Designing a minibinder for single-stranded DNA-binding protein

The target is single-stranded DNA-binding protein from the Terrabacteria group.

Target sequence: MYNYVMLVGRLTDDVTVTVTKTGKKVANITLAINRPFKSPQTDSYDTDFIEVSIWDELCDVASSYLKKGSLVAVKGRLTAAYDKLESGPYFNRIQVTGERVIFLSSNEFKKDSENK

Starting binder: SNYLSEDEMQEVVQLFPYILEFHERYGRGLANEVVVRRFARRYGLSPAKRRVLRKLFDLWMAPR

Computed backbone of the complex, before any changes:
């Protein structure tokens, strides 16, 4: 059995940590991920926006070190949530669960801009 | 300094499958630093690209 995901991308927003009813911390972070090749039509990378769920102590690390625009690498797995219809087949939703997150770079387009 | 353009960062990230293959073929039993150093030398990577590649390789090799 093997289930492994590795993603590299930039946070679209600051990290927001929520506490579940069972007392666990969770944060859902969205990564802007460039596709591997430039689009021939635009001469720029197309971008996928992929949500990653992180849990417990990883939330604390993420919220302390990561900001909107941070370039990160995530090691994790695909998980499925099965939604059963009353009389129909199961529909699964694929989720990314992050198990490790590392900081690679700050916002590279931070051009001496001020808070205005 | 860590001045990688967006294009340079994309290039470094795209090298990741190749260092995994290199590790499988030539680097079994070697420390991560040695694998990355040899790969970077073989492919002529700048110090900045090598540092990013090292972070990615360390992440991959870390326990789940």
């Amino acid at each position: 059995m093997y289930n492994y995901v590795m993603l590299v991308g930039r946070l679209t927003d600051d990290v927001t940590v929520t506490v579940t009813k069972t007392g666990k911390k969770v944060a859902n972070i969205t990564l802007a991920i460039n596709r591997p090749f430039k689009s021939p039509q635009t001469d720029s990378y197309d971008t996928d926006f992929i949500e990653v769920s992180i849990w417990d102590e990883l939330c604390d690390v993420a919220s302390s070190y990561l900001k909107k625009g941070s370039l990160v690498a995530v090691k994790g797995r695909l998980t499925a949530a099965y939604d059963k219809l009353e009389s129909g087949p199961y529909f699964n939703r694929i989720q990314v669960t992050g198990e490790r997150v590392i900081f690679l770079s700050s916002n590279e387009f931070k051009k001496d801009s001020e808070n205005k | 300094s860590n001045y990688l353009s967006e294009d340079e960062m994309q290039e470094v990230v795209q090298l990741f499958p190749y260092i995994l293959e290199f590790h499988e073929r030539y680097g079994r039993g070697l420390a991560n630093e040695v694998v990355v150093r040899r790969f970077a030398r073989r492919y002529g990577l700048s110090p900045a690209k090598r540092r990013v590649l090292r972070k990615l390789f360390d992440l991959w090799m870390a326990p789940r």

All structures and effects of edits described here are computed predictions, not measurements.

1. The first variant has aspartate in place of binder Pro63, a loop residue with a backbone hydrogen bond to target Arg100. One would expect it to bind about as tightly as the starting design, which is retained. Asp63 forms salt bridges with target Lys75 and Arg100, but losses elsewhere, including binder Arg64's salt bridge with target Glu99, may cancel the gain.

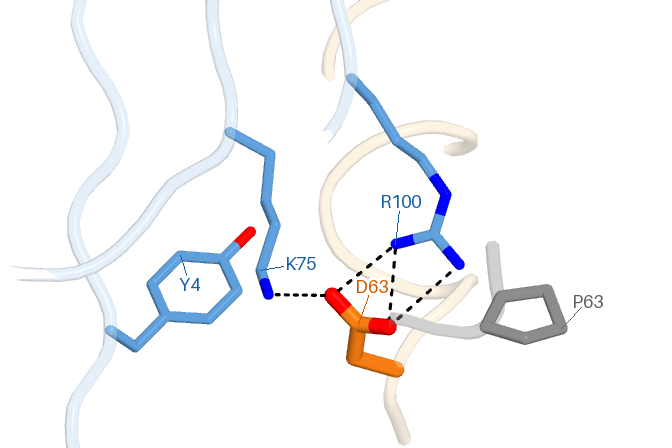
Aspartate in place of Pro63 near target Tyr4, Lys75 and Arg100, with the old side chain gray, the new one orange and target residues blue. In every panel, a dashed line is a polar contact in that particular model; the text counts only contacts that most of the models share.

2. The edit is leucine in place of Phe16, which rests against target Met6 from the binder's first helix. The predicted hold on the target is looser, so Phe16 stays. The binder cannot be placed reliably; in this version of the design, the smaller side chain may fill the space by Met6 less well.

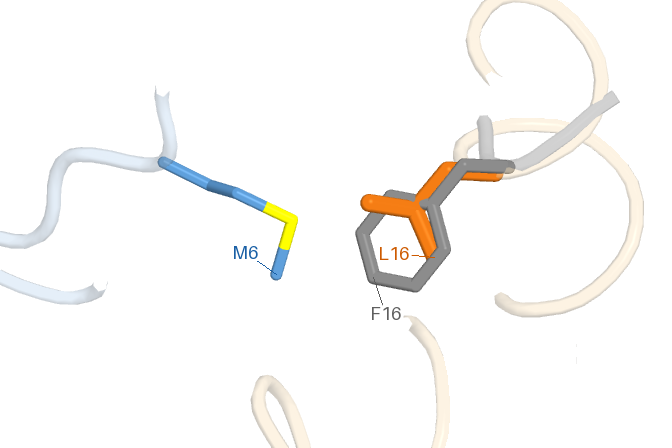
Leucine in place of Phe16, beside target Met6.

3. Histidine in place of Phe16 alters the same contact with target Met6. It is predicted to render the binder less potent at binding, and is dropped. No dependable bound structure emerges, but a polar ring is plausibly a poor partner for methionine's hydrophobic side chain.

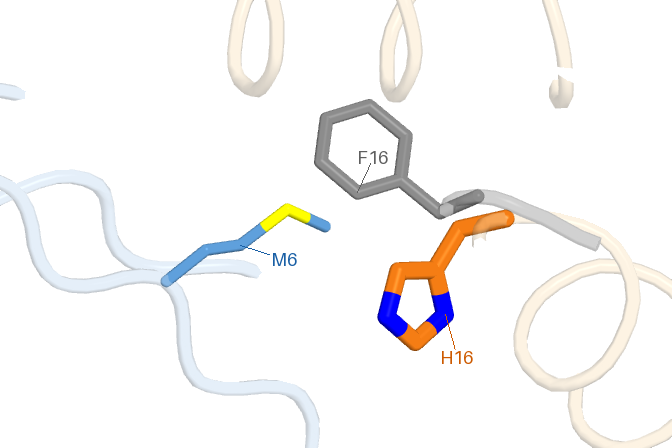
Histidine in place of Phe16, beside target Met6.

4. This variant has methionine in place of Gln14, which lies against target Pro36 from the first helix. Predicted affinity is essentially unaltered, and Gln14 stays. Methionine lies against the same proline, suggesting that either side chain can supply this contact.

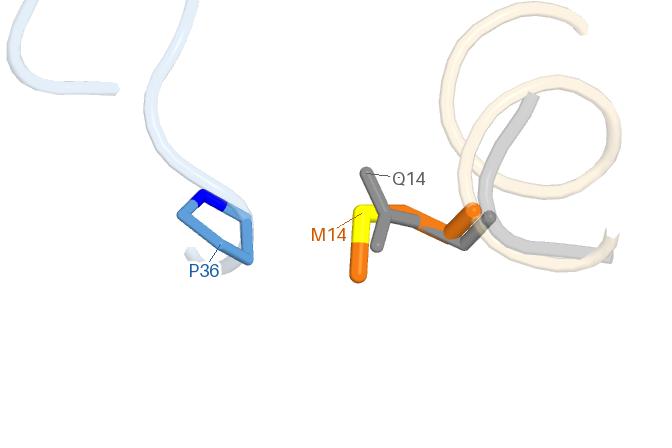
Methionine in place of Gln14, beside target Pro36.

5. Isoleucine goes in place of Leu59, a third-helix residue nestled among target Met6, Ala73, Lys75, Arg100 and Ile102, with a backbone hydrogen bond to Lys75. One would expect weaker binding than with the best design so far, so Leu59 stays. The new contacts are uncertain. Isoleucine is just as hydrophobic but branches closer to the backbone, which may suit both the helix and this site on the target's strands less well.

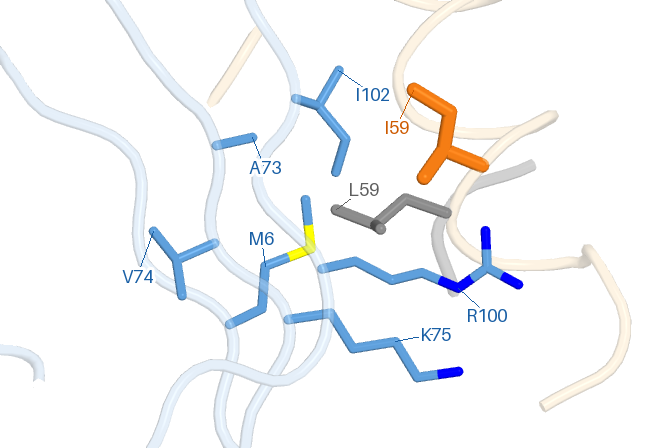
Isoleucine in place of Leu59, among target Met6, Ala73, Lys75, Arg100 and Ile102.

6. The edit is isoleucine in place of Leu4, a loop residue that only grazes target Glu108. The modelled hold is about the same, and the edit is not kept. Ile4 brushes target Leu71 and Ser105. Binder Arg51 and Val52 gain contacts with target Leu104 while binder Gln14 leaves target Pro36, perhaps an even trade.

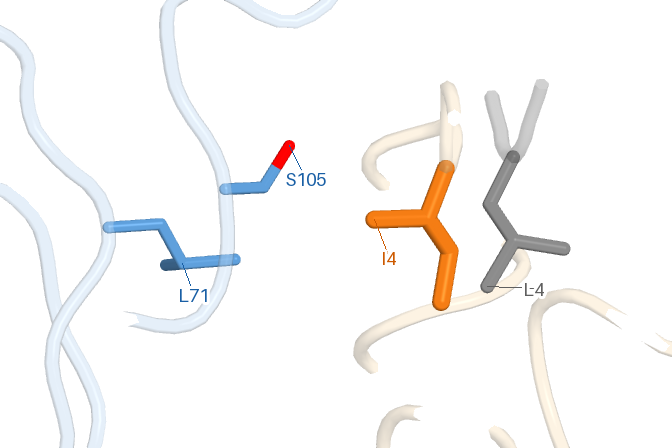
Isoleucine in place of Leu4, near target Leu71 and Ser105.

7. This variant has arginine in place of Tyr18 and leucine in place of Ile19, first-helix positions with no consistent target contact. The pair is predicted to render the binder more potent at binding, and both edits are carried forward. Neither new residue settles against the target, so contacts do not explain the gain, and neither edit can be credited alone.

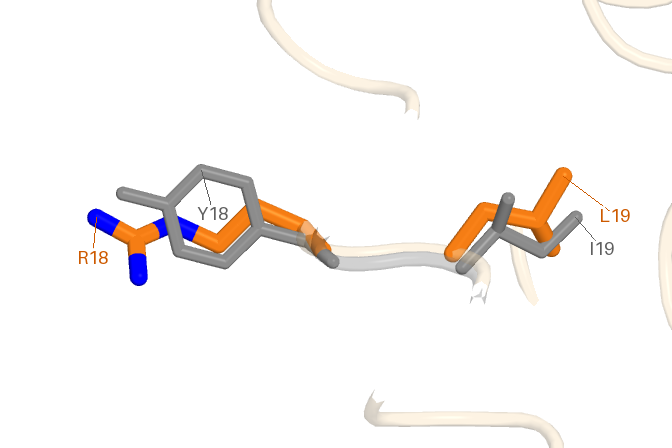
Arginine in place of Tyr18 and leucine in place of Ile19, with no target residue close enough to draw.

8. Lysine goes in place of Glu6, and serine in place of Ala62. Glu6, in the first helix, forms a salt bridge with target Arg10; Ala62, in a loop, touches target Arg100 and makes a backbone hydrogen bond to target Lys75. Predicted affinity is compromised, and both edits are dropped. Ser62 keeps those contacts and adds hydrogen bonds to both partners, whereas Lys6 merely skims target Phe109. The charge reversal may outweigh serine's additions, though the edits are not tested separately.

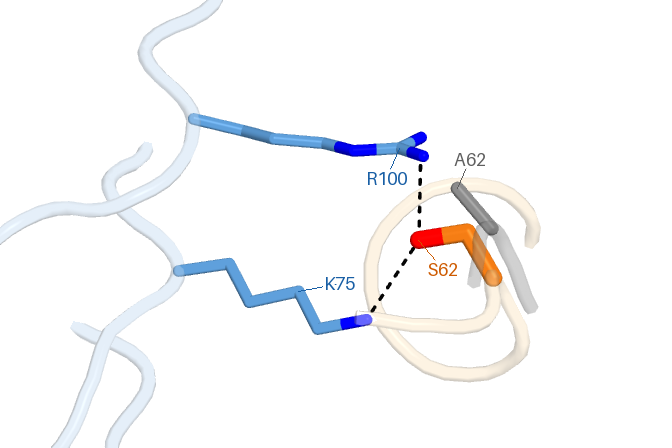
Serine in place of Ala62, beside target Lys75 and Arg100.

9. This variant has alanine in place of Lys55, which leans on target Leu104 from the third helix and hydrogen-bonds to the backbone of target Phe103. One would expect it to bind more tightly than the best design so far, and it is kept. Ala55 sits against target Ile102 and Phe109, while binder Asn2, Leu4 and Glu8 all gain contacts with target Lys111. The small side chain may let the target's C-terminal loop draw closer.

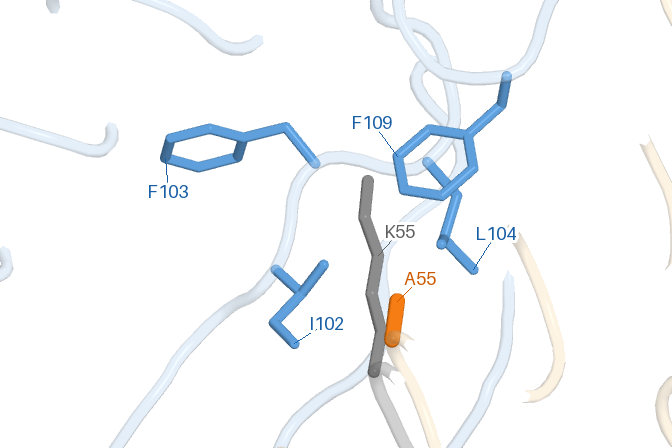
Alanine in place of Lys55, near target Ile102, Phe103, Leu104 and Phe109.

10. The edits are lysine in place of Ala55, which touches target Ile102 and Phe109, and glutamate in place of Leu59, which fills the site around target Met6 and Ala73. The predicted hold is far looser, and neither is kept. There is no reliable bound structure. Lysine undoes the previous gain, and glutamate probably adds a penalty by bringing charge into hydrophobic packing.

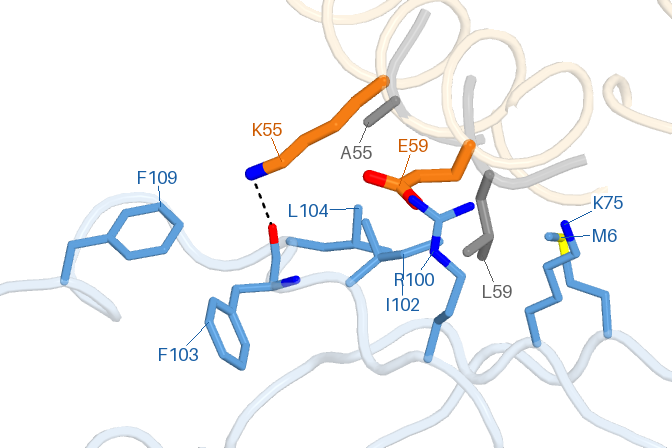
Glutamate in place of Leu59 and lysine in place of Ala55, near target Met6, Lys75, Arg100, Ile102 and Phe109.

11. Tryptophan goes in place of Met9, which meets target Leu71 from the first helix, and aspartate in place of Leu59, at the site around target Met6. Together they are predicted to render the binder far less potent at binding, and are discarded. Its position on the target becomes uncertain. Tryptophan's bulk, the loss of leucine's packing, or both could be responsible.

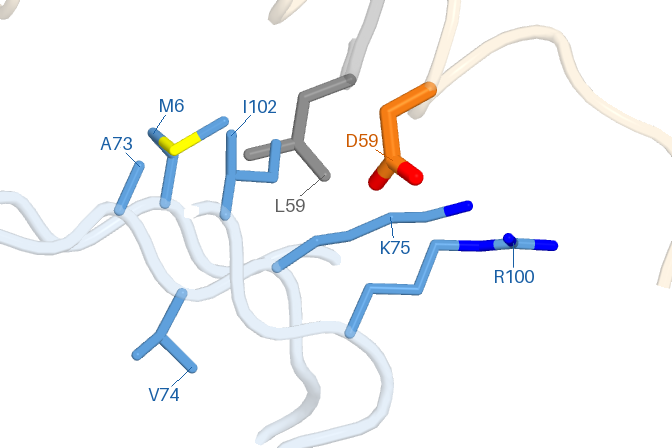
Aspartate in place of Leu59, among target Met6, Ala73, Lys75, Arg100 and Ile102.

12. This variant pairs glutamine in place of Glu8, the first-helix salt-bridge partner of target Lys111, with aspartate in place of Leu59, beside target Met6. Predicted affinity is severely compromised, and both edits are dropped. Again the binder has no trustworthy placement. An acidic residue at position 59 is the common thread with variants 10 and 11, making it the likely cause despite the positive target Lys75 and Arg100 nearby, although none of these variants isolates it.

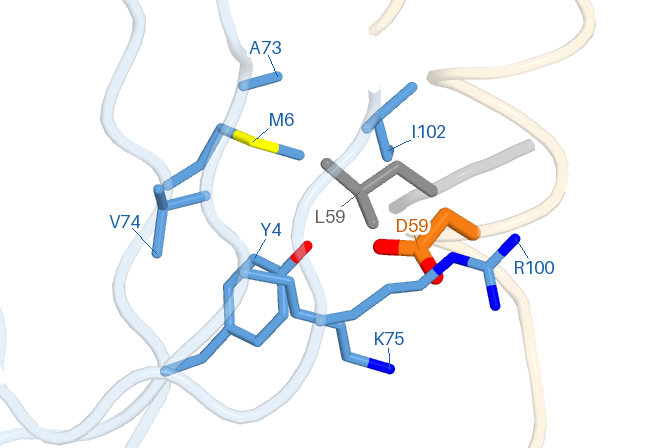
Aspartate in place of Leu59, near target Tyr4, Met6, Ala73, Lys75, Arg100 and Ile102.

13. Aspartate goes in place of Glu6, which in the best design so far only brushes target Asn34. One would expect this variant to bind more weakly, so Glu6 stays. Asp6 keeps the negative charge and even forms a salt bridge with target Arg10, so the contacts leave the loss unexplained.

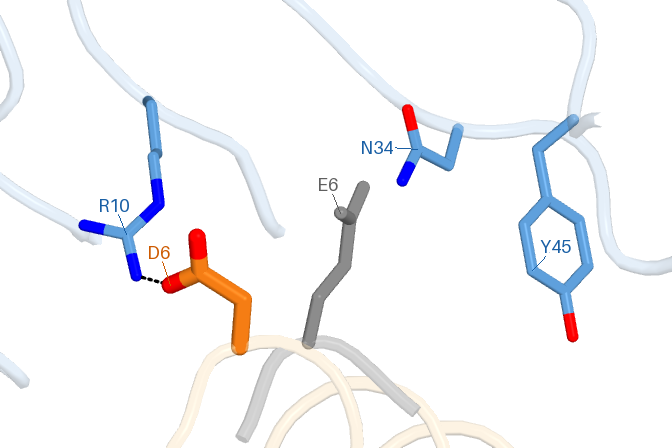
Aspartate in place of Glu6, near target Arg10, Asn34 and Tyr45.

14. The edits are alanine in place of Leu15, in the first helix, and glutamine in place of Tyr43, in the second; neither old residue has a lasting target contact. The predicted hold is tighter, and both are carried forward. The new residues also lack such contacts, but binder Asn2 now meets target Lys110, while binder Gln14 loses its packing against target Pro36. One or both edits may act indirectly, by adjusting how the helices sit together.

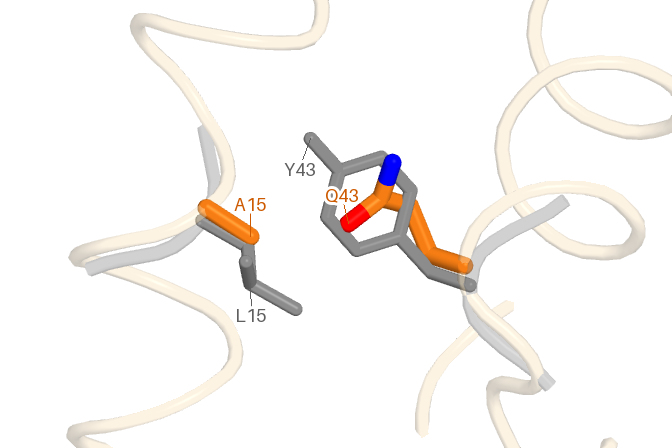
Alanine in place of Leu15 and glutamine in place of Tyr43, with no target residue close enough to draw.

15. This variant has isoleucine in place of Arg51 and tyrosine in place of Ala62. From the third helix, Arg51 hydrogen-bonds to the backbone of target Glu108 and Lys110 and lies against target Phe109 and Ser113; Ala62 contacts target Lys75 and Arg100. The pair is predicted to render the binder far less potent at binding, and is rejected. Ile51 keeps the packing without the hydrogen bonds, Tyr62 hardly reaches Arg100, and binder Asn2 and Leu4 lose contacts with target Lys111. Either edit could contribute, since isoleucine has no side-chain donors and tyrosine may be too bulky.

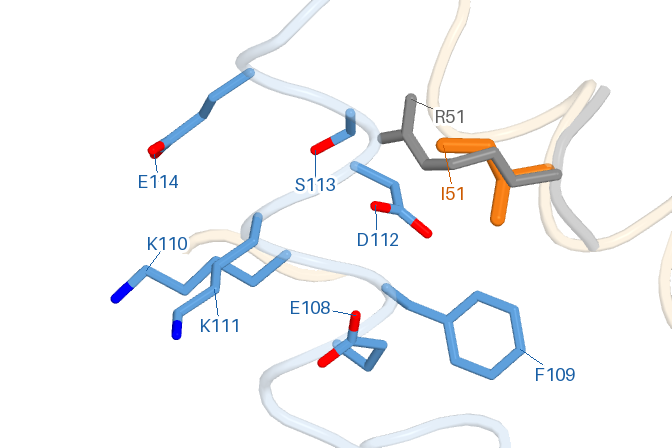
Isoleucine in place of Arg51, beside the target stretch from Glu108 to Glu114.

16. Phenylalanine goes in place of Asn2, a loop residue that touches target Lys110, pairs backbone to backbone with target Lys111 and hydrogen-bonds to target Asp112. Predicted affinity is severely compromised, so Asn2 stays. Phe2 retains only the Lys110 contact, although binder Gln14 regains its packing with target Pro36. This charged target loop probably favors a small polar partner that supports hydrogen bonding.

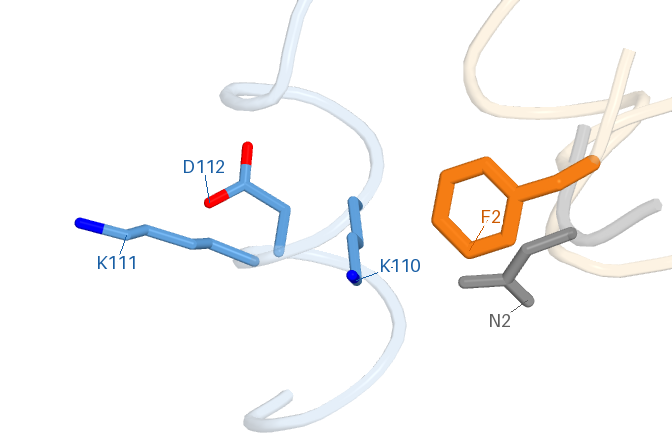
Phenylalanine in place of Asn2, beside target Lys110, Lys111 and Asp112.

17. Leucine is tried again in place of Phe16, which still rests against target Met6. One would expect this variant to bind more tightly than the best design so far, and it is kept. Leu16 touches the same methionine, so the contact alone does not explain the contrast with variant 2. The edits adopted in between, including those at nearby binder positions 15, 18 and 19, may have changed which side chain fits best.

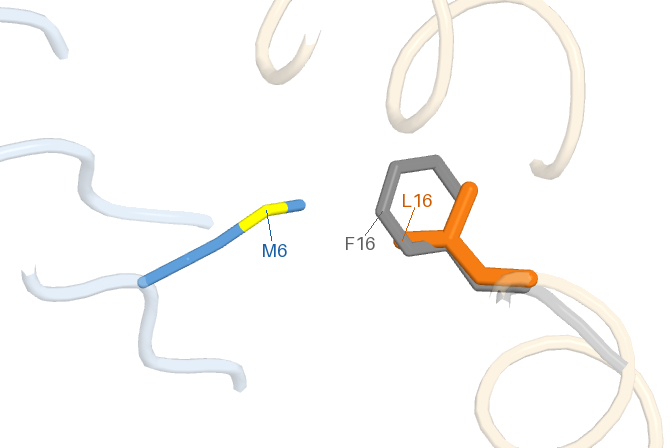
Leucine in place of Phe16, next to target Met6.

Variant 17 is the best design overall, with a confidently modelled interface and far better predicted binding than the start. It carries Ala15, Leu16, Arg18, Leu19, Gln43 and Ala55.

Final binder: SNYLSEDEMQEVVQALPRLLEFHERYGRGLANEVVVRRFARRQGLSPAKRRVLRALFDLWMAPR

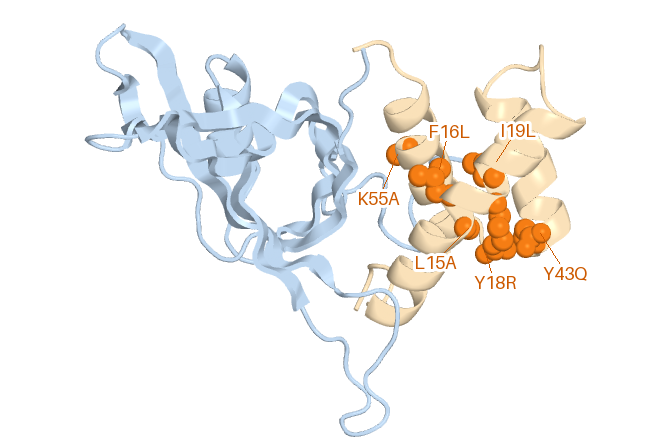
The final complex, with the target pale blue, the binder pale orange and side chains that differ from the start as orange spheres.

The predictions favor a hydrophobic binder face against the target's strands: Met9 on target Leu71, Val13 on target Val8, and Leu16, Leu56, Leu59 and Trp60 around target Met6. Binder position 59 does best with leucine; isoleucine fares worse, and every variant with an acidic residue there fares far worse. Position 16 favors a hydrophobic side chain over histidine, with the choice of leucine or phenylalanine depending on the rest of the binder.

Along the target's C-terminal loop, the predictions favor a small alanine at binder position 55 against target Phe109, with hydrogen bonds from binder Asn2 and Arg51 and a salt bridge from binder Glu8 to target Lys111. Elsewhere, binder Glu6, Asp7 and Gln10 make polar contacts around target Arg10 and Asn34 to Lys38, and binder Ala62 to Arg64 make backbone hydrogen bonds at target Lys75 and Arg100. The predictions disfavor phenylalanine at binder position 2 and aspartate at 6 and, on the weaker evidence of paired edits, lysine at 6, isoleucine at 51 and tyrosine at 62. Extra polar contacts do not reliably improve predicted binding, while edits outside the interface sometimes do.